# Substitutions in a nanobody against a CheY-like protein

The starting design is a nanobody (VHH) modelled against a CheY-like chemotaxis protein from Novispirillum itersonii. Every structure and every effect on binding here is a computer prediction, plausible but unmeasured.

Target: MTHRVLFVDDEKNVLSALRRTFHSDFLVETAGNAPEALKKFMAGEVFAVTITDMDMPGVTGRQLVQQIRRIAPWTARIILTGKPSIDTATEMLANDEIYRYLLKPSSPEKLREAIQEGIQWHIAKVEELGGINPGIILSSVRDLMPGDEITADVVSTQGNVLVRRGSIADAATIDALRRLEEAGRLITRVPVRRFS

Starting nanobody: QVQLVETGGGLVQAGGSLRLSCAASGNTSSILAMGWYRQAPGKQRELVAAILLGGIKLYADSVQGRFTISRDNAKNAVYLQMNSLTPEDTAVYFCNAQAASPRRPGAVYYYWGQGTQVTVSS

Computed backbone of the complex, before any changes:
């Protein structure tokens, strides 16, 4: 099962490097600022883990993780900062604002481990909550229903977009996705907005 | 449960302005975010603007600088001021609210209005 991971940083070169490093491990998405990241959550995308820089202009990484905690509590929240503060880290962990506080630079191995542990936290949180929420369902391909609005791009194991975000699933699309899953070319859950 | 009622849609000439309103009722203390989405015929529903608890405002790139979202906390209402309208803004506009569940701590519910038509003529 491949999980969707969001990296948030105002430095374009950092995002490019993170994407190159982790594209084979996770379904990587990036955002150049906190409003861009929040728009993805508001659109109905589901991330197992969000990793954000702390010091971003406008909306800070702390403000971002506070909002994610409110609107997407199933997402593990990791701060990655070049300007660490023990007092800030302690406060954020104690207030459950974040799952993990990491220093820049972190090796790819250390970051991969933190993300994998964050994915386990996410899986446990979804189980604790009994799912994502009544308005957004993290569906298996087998459980897709005609009329489901797909809220994130459905991507093959090779990186091809199979179904675009916002699409309404029909029987033919569901059958095609099931065949691809059986062939091992689709290994992710599909976030959907299901009405009534 | 939260109920949403949109008002303020209509027909307007290109370059004109409209102000949409969305009033929330019911369990409004649970609201974490309110916003506007739009859907044109044959197109995907898209986020237009949102205002989160704590005041952060979000805008789609296509409306940045032309549209302004605001909130009246006393009335539990959200407004979308739409200026410099073009025919590409023609769509049904839906109010949305995201609200915390009292029964499932950490669960988030989505509520939608019925939609209001905005038509921008050339």
């Amino acid at each position: 099962m491949t999980h969707r991971v969001l990296f948030v940083d105002d430095e374009k070169n950092v995002l490019s490097a993170l994407r190159r490093t982790f594209h084979s491990d996770f379904l990587v998405e990036t955002a150049g600022n906190a409003p861009e990241a929040l728009k993805k959550f508001m659109a109905g995308e589901v991330f197992a883990v969000t990793i954000t820089d702390m010091d971003m202009p406008g909306v800070t990484g702390r403000q971002l993780v506070q909002q994610i905690r409110r609107i997407a509590p199933w997402t593990a929240r990791i701060i990655l900062t070049g300007k660490p503060s023990i007092d800030t880290a302690t406060e954020m962990l104690a207030n459950d604002e974040i799952y993990r506080y990491l220093l820049k630079p972190s090796s790819p191995e250390k970051l991969r481990e933190a993300i994998q542990e964050g994915i386990q936290w996410h899986i446990a949180k979804v189980e604790e909550l009994g799912g994502i929420n009544p308005g957004i369902i993290l569906s298996s391909v087998r459980d897709l229903m005609p009329g489901d609005e797909i809220t994130a791009d459905v991507v093959s194991t090779q990186g091809n977009v199979l179904v675009r975000r916002g699409s309404i699933a029909d029987a033919a699309t569901i059958d095609a996705l099931r065949r691809l899953e059986e062939a091992g070319r689709l290994i992710t859950r599909v976030p959907v907005r299901r009405f009534s | 449960q939260v109920q949403l009622v949109e008002t303020g849609g209509g027909l307007v000439q290109a370059g004109g302005s409209l102000r949409l309103s969305c009033a929330a009722s019911g369990n409004t203390s649970s609201i974490l975010a309110m916003g506007w989405y739009r859907q044109a015929p044959g197109k995907q529903r898209e986020l237009v603007a949102a205002i989160l608890l704590g005041g952060i405002k979000l805008y789609a790139d296509s409306v940045q600088g032309r549209f302004t979202i605001s909130r009246d906390n006393a009335k539990n209402a959200v407004y979308l001021q739409m200026n410099s309208l073009t025919p590409e803004d023609t769509a049904v506009y839906f109010c949305n609210a995201q609200a915390a569940s009292p029964r499932r701590p950490g669960a988030v519910y989505y509520y939608w209005g019925q939609g209001t038509q905005v038509t921008v003529s050339s």

Residues are numbered sequentially along each chain, not by an antibody scheme. The nanobody sits against a helical face of the target. Its CDR2 residues L52, I56 and L58 cover target L38, while A33 in CDR1 and Q98 in CDR3 meet target M42. Framework D61 forms a salt bridge with target K39, and CDR3 reaches toward target P73, W74 and N133.

Every substitution is in the nanobody. Each design is compared with the parent sequence, the best one up to that point.

## Q98R

What is the verdict on Q98R? Strongly detrimental to predicted binding.

Q98 in CDR3 rests against target M42, whereas the arginine design has no reliable placement. A long, charged side chain probably fits poorly beside this nonpolar methionine, where it would shed water with no acid to pair with.

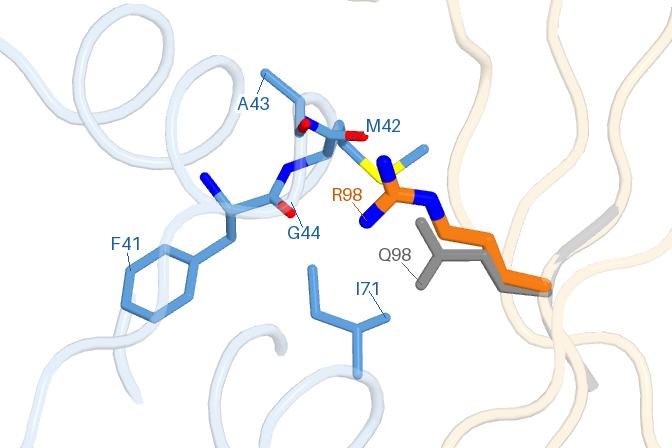
Q98R is overlaid on the parent's pose near target F41, M42 and I71, with the old side chain gray, the new one orange and target residues blue. Throughout, dashed lines are the polar contacts of just the one model drawn; only those that persist from model to model count as bonds in the text.

## L58T

Would L58T count as an affinity-maturing change? No, it erodes predicted affinity.

L58 in CDR2 lies across target P35, L38 and K39, all on one helix. With threonine, the model cannot settle on a binding mode. The shorter, more polar side chain presumably covers too little of this patch.

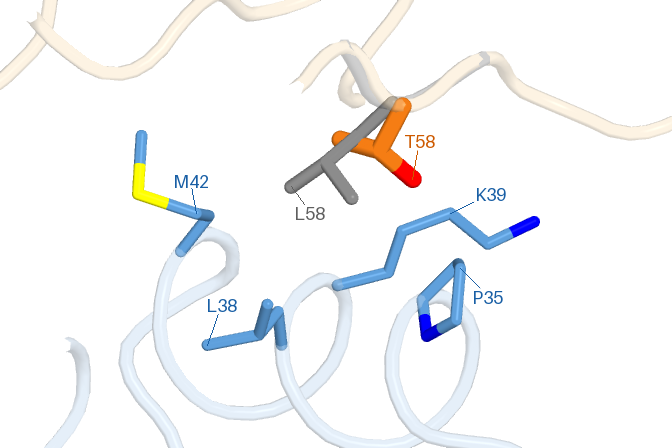
L58T is overlaid on the parent's pose beside target P35, L38, K39 and M42.

## L58W + V108S

In which direction does L58W + V108S push binding? Steeply downward, by prediction.

The parent has L58 on the target helix and CDR3 V108 against target I71, P73, W74 and N133. The new design's position is uncertain. Tryptophan may be too bulky at one site, and serine too small and polar at the other, but their effects cannot be separated.

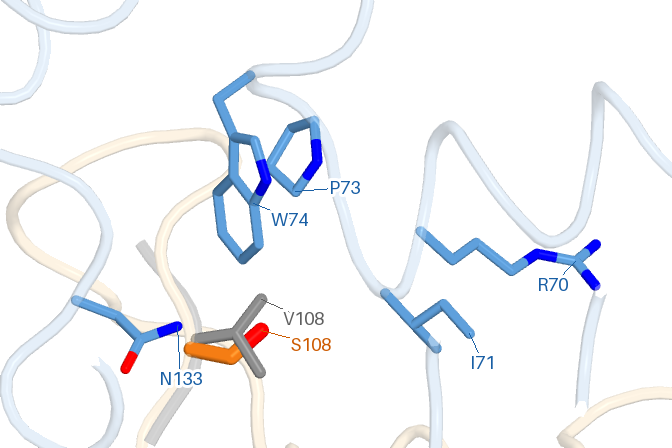
V108S is overlaid on the parent's pose among target I71, P73, W74 and N133.

## A33Y + A107W

Is A33Y + A107W a good or bad idea for binding? Bad, as modelled binding drops.

A33 in CDR1 contacts target M42, and A107 in CDR3 just grazes target L129 and I132. No dependable pose emerges once both become aromatic. Either ring could crowd the interface.

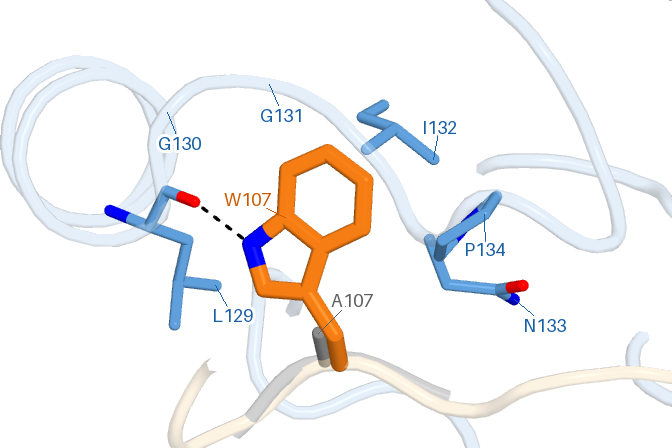
A107W is shown near the target stretch from L129 to P134.

## Y109D

How does Y109D fare? It is predicted to be detrimental.

Y109 in CDR3 leans on target P134, a favorable pairing of aromatic ring and proline. The aspartate design cannot be placed with confidence, perhaps because a small acid cannot replace that contact in this pose.

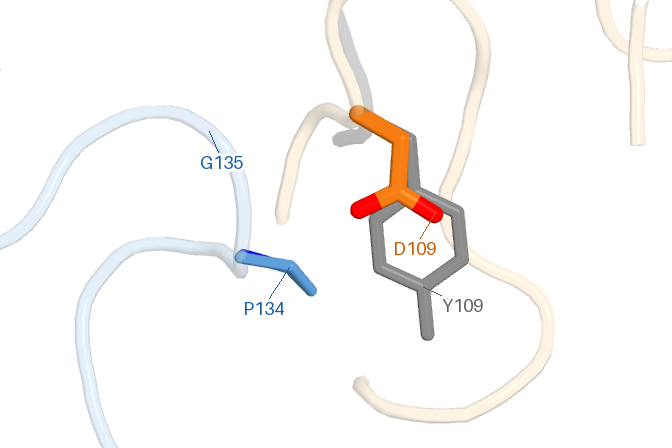
Y109D is overlaid on the parent's pose beside target P134 and G135.

## Q98M

Does Q98M mature affinity? Yes, predicted affinity improves.

Glutamine contacts target M42, while methionine reaches both M42 and I71. Similar in length but nonpolar, it seems better suited to bridging these hydrophobic residues, which also fits the result with arginine. Nanobody R104 loses its hydrogen bond to the backbone of target L129, yet the design comes out ahead. Q98M joins the parent sequence.

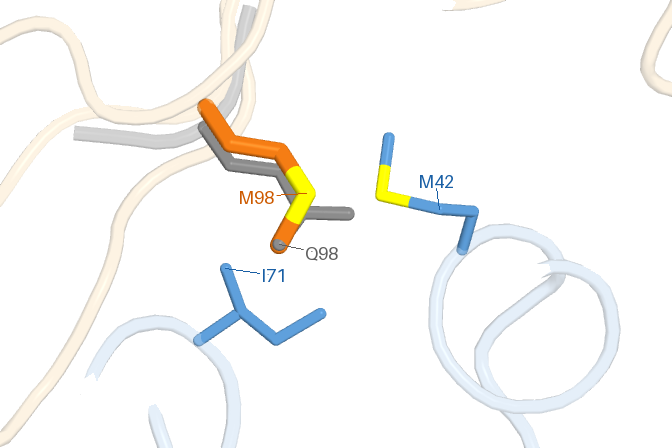
Q98M is shown with target M42 and I71.

## L52F

Which way does L52F move binding? Sharply downward in the prediction.

L52 in CDR2 fits against target L38 and Q67. Phenylalanine additionally touches target M42 and I71, but the nanobody shifts and its L53 loses a backbone hydrogen bond to target Q67. The ring probably wedges CDR2 out of position, so touching more of the target need not help.

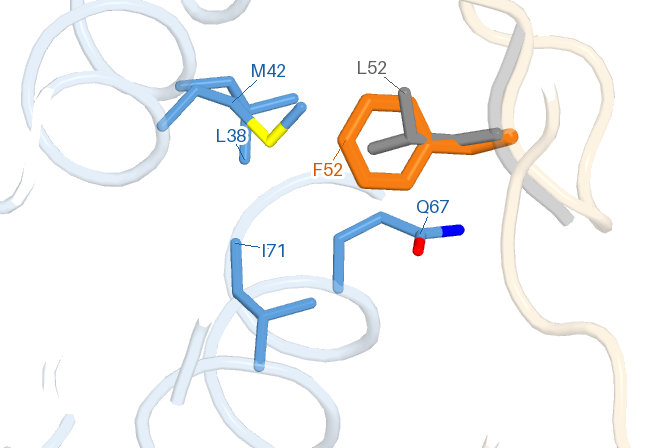
L52F is shown with target L38, M42, Q67 and I71, the parent overlaid on the new pose.

## L52W + L53V

Is L52W + L53V good or bad for binding? Bad, with a large predicted drop.

Beside L52, the parent's L53 touches target R70 and hydrogen-bonds through its backbone to target Q67 and R70. The new design finds no convincing pose. Crowding by tryptophan would agree with the phenylalanine result, although the shorter, branched valine may also contribute.

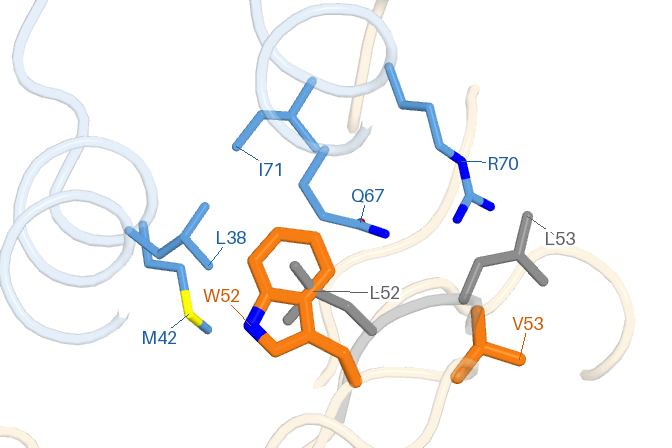
L52W + L53V is shown near target L38, M42, Q67, R70 and I71.

## I56G + G106A

What is the verdict on I56G + G106A? Highly detrimental, according to the model.

I56 in CDR2 nestles against target L38, V59 and Q67, while G106 in CDR3 only brushes target P73, W74 and L129. The new binding mode is unresolved. Removing the isoleucine side chain is the likelier cause, though alanine could also restrict a loop shape that needs glycine.

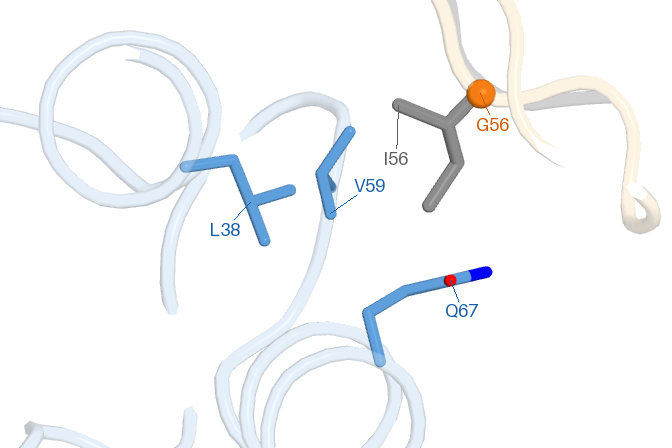
I56G is overlaid on the parent's pose beside target L38, V59 and Q67.

## R104I + V108I

Would R104I + V108I be considered affinity-maturing? Yes, computed affinity rises.

In the current parent, V108 only skims target R70, I71 and W74. I108 settles onto target P73 and W74 as the pose shifts. Neither arginine nor isoleucine at 104 holds a consistent contact. The extra carbon at 108 plausibly fills out a nonpolar contact, but neither substitution is tested alone. Both enter the parent sequence.

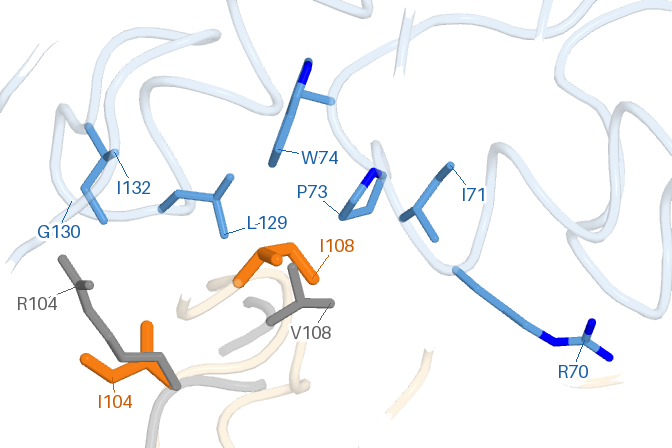
R104I + V108I is shown near target I71, P73, W74 and L129.

## Y59R + Y110F

Where does Y59R + Y110F take binding? Downward, the model predicts.

Position 59 in CDR2 keeps its backbone hydrogen bond to target K39. In CDR3, Y110 rests on target I137, but F110 has no lasting contact. The tyrosine hydroxyl may help position the ring, or the arginine may be unwelcome near the target's lysine.

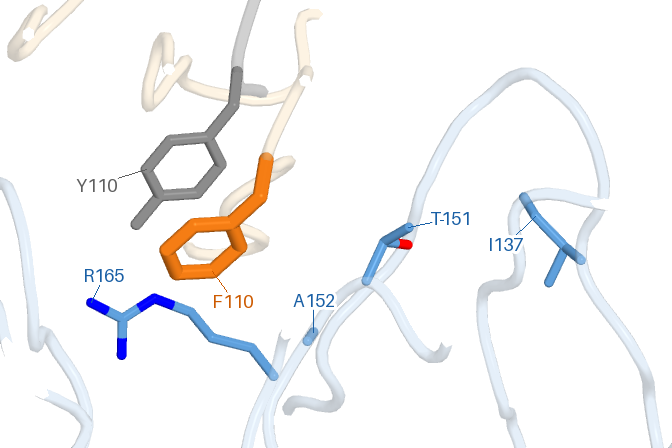
Y110F is shown near target I137, T151, A152 and R165.

## Y59G + P105F

Good idea or bad: Y59G + P105F? Bad, since expected binding falls.

G59 retains the backbone bond to target K39, and CDR3 F105 hardly touches target L129, just like the proline. The pose shifts, but these contacts do not explain the loss. Gaining a glycine and losing a proline could make both loops more flexible.

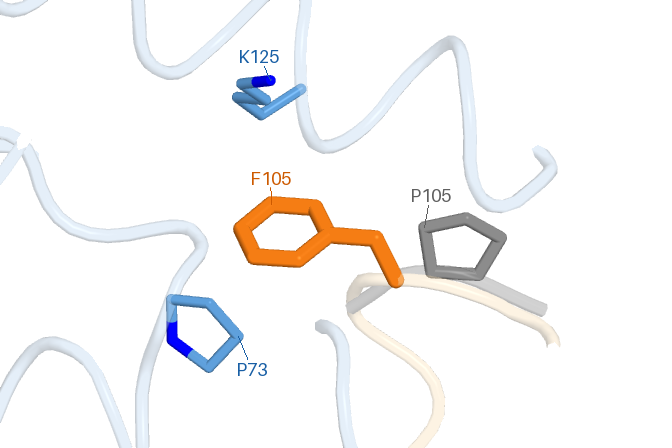
P105F is shown near target P73 and K125.

## L58R

What is the call on L58R? Severely detrimental to modelled binding.

The nanobody adopts a different pose. Where L58 covers target P35, L38 and K39, R58 touches target I132 and forms a salt bridge with target E127. A positive charge probably suits the original patch poorly, and the new bridge does not compensate. Together with the threonine and tryptophan designs, this suggests a preference for a medium-sized hydrophobic residue.

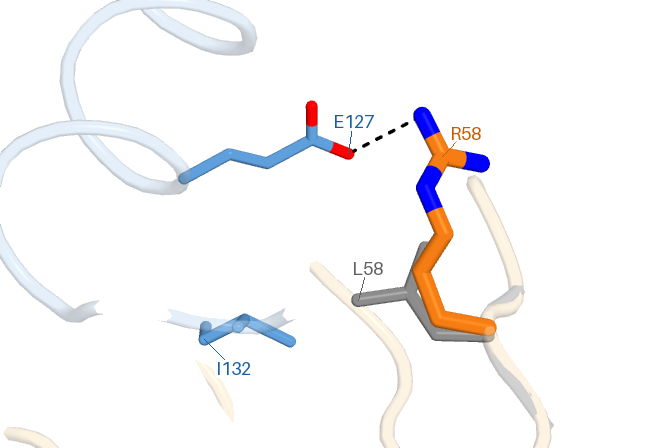
L58R is shown with target E127 and I132, the parent overlaid on the new pose.

## L32V + Y109D

Is L32V + Y109D an affinity-maturing change? Yes, in the prediction it is.

V32 in CDR1 keeps the leucine's contact with target R70. Y109 has no stable partner in this parent, and D109 lightly touches target R165, whose charge is complementary. The pose shifts, bringing nanobody I104 onto target L129 and taking I108 off target W74.

Y109D alone lowers predicted binding in the starting design, where the tyrosine has a contact to lose. Here it may cost less, or L32V may supply the gain. Both are carried into the parent sequence.

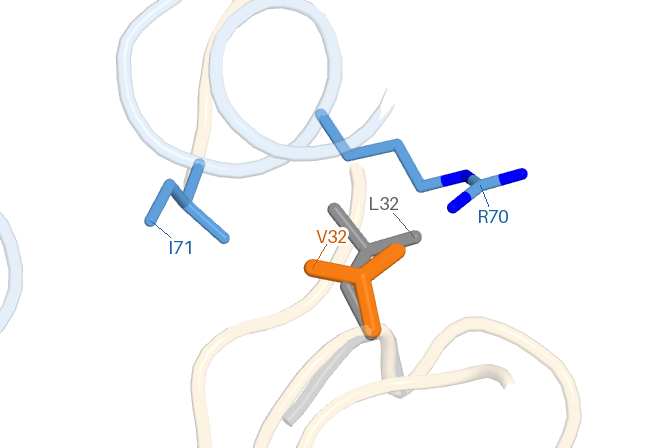
L32V is shown with target R70 and I71, the parent overlaid on the new pose.

## A33L

In which direction does A33L send binding? Far downward, as computed.

Leucine still touches target M42, as alanine does, but nanobody A50 and L52 lose their contacts with that methionine, and V32 leaves target R70. The larger side chain seems to prop the surfaces apart, consistent with the earlier A33Y + A107W result.

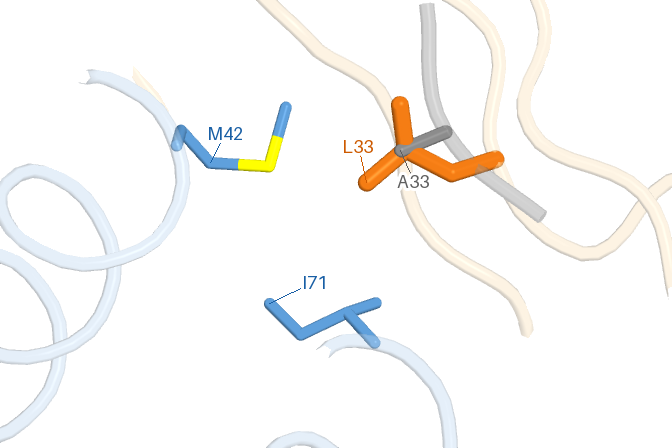
A33L is shown beside target M42 and I71.

## N96E + Y111E

Is N96E + Y111E a good idea for binding? No, predicted binding declines.

In CDR3, N96 grazes target I136, and E96 only grazes target R193. Y111 lies against target R165, whereas E111 has no persistent contact. Neither acid forms a salt bridge, and losing the ring against the arginine may be part of the cost.

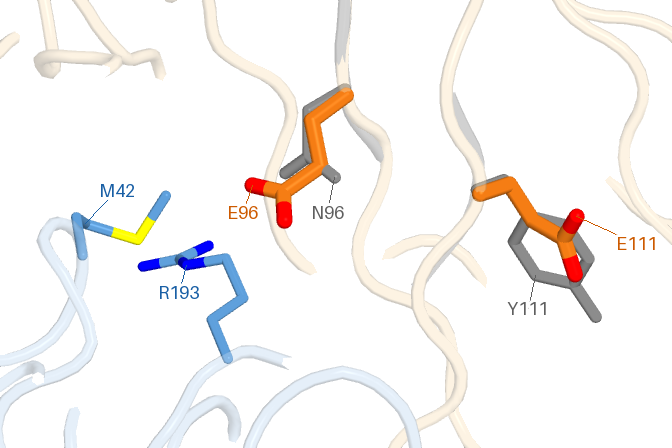
N96E + Y111E is shown with target M42 and R193, the parent overlaid on the new pose.

## The best design overall

The best design carries L32V + Q98M + R104I + V108I + Y109D. Its predicted binding is far better than that of the start, and its interface is modelled with confidence.

Final nanobody: QVQLVETGGGLVQAGGSLRLSCAASGNTSSIVAMGWYRQAPGKQRELVAAILLGGIKLYADSVQGRFTISRDNAKNAVYLQMNSLTPEDTAVYFCNAMAASPRIPGAIDYYWGQGTQVTVSS

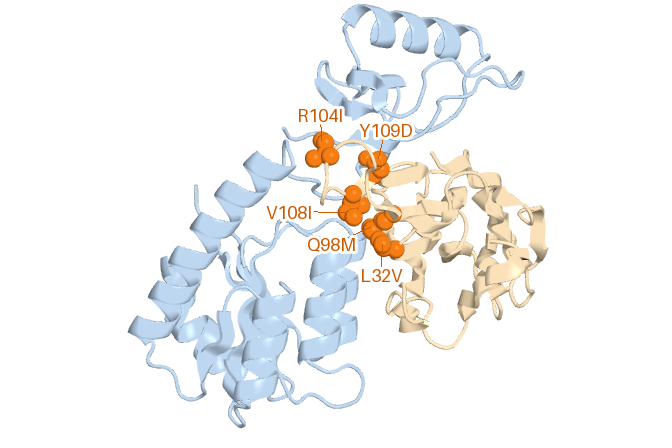
The final complex shows the target in pale blue and the nanobody in pale orange, with side chains that differ from the start as orange spheres.

## What this target wants

The predictions favor close, nonpolar coverage of target L38, M42 and I71. On the nanobody, that means a small alanine at 33, a flexible methionine at 98, and medium-sized aliphatic residues at 52, 56 and 58. Around this core, the best design has backbone hydrogen bonds from nanobody L53 to target Q67 and from Y59 to target K39, plus the salt bridge between D61 and target K39.

Further out, nanobody I104 and I108 meet target L129 and P73, and tyrosines at 110 and 111 appear worth keeping, though all four are tested only in paired substitutions. Framework Y37, R45 and W112 help cover target I136 and L138.

The predictions disfavor extra bulk at 33 and 52, arginine at 58 and 98, and smaller side chains at 58 and probably 56. An added contact or salt bridge is a poor trade when it displaces the core.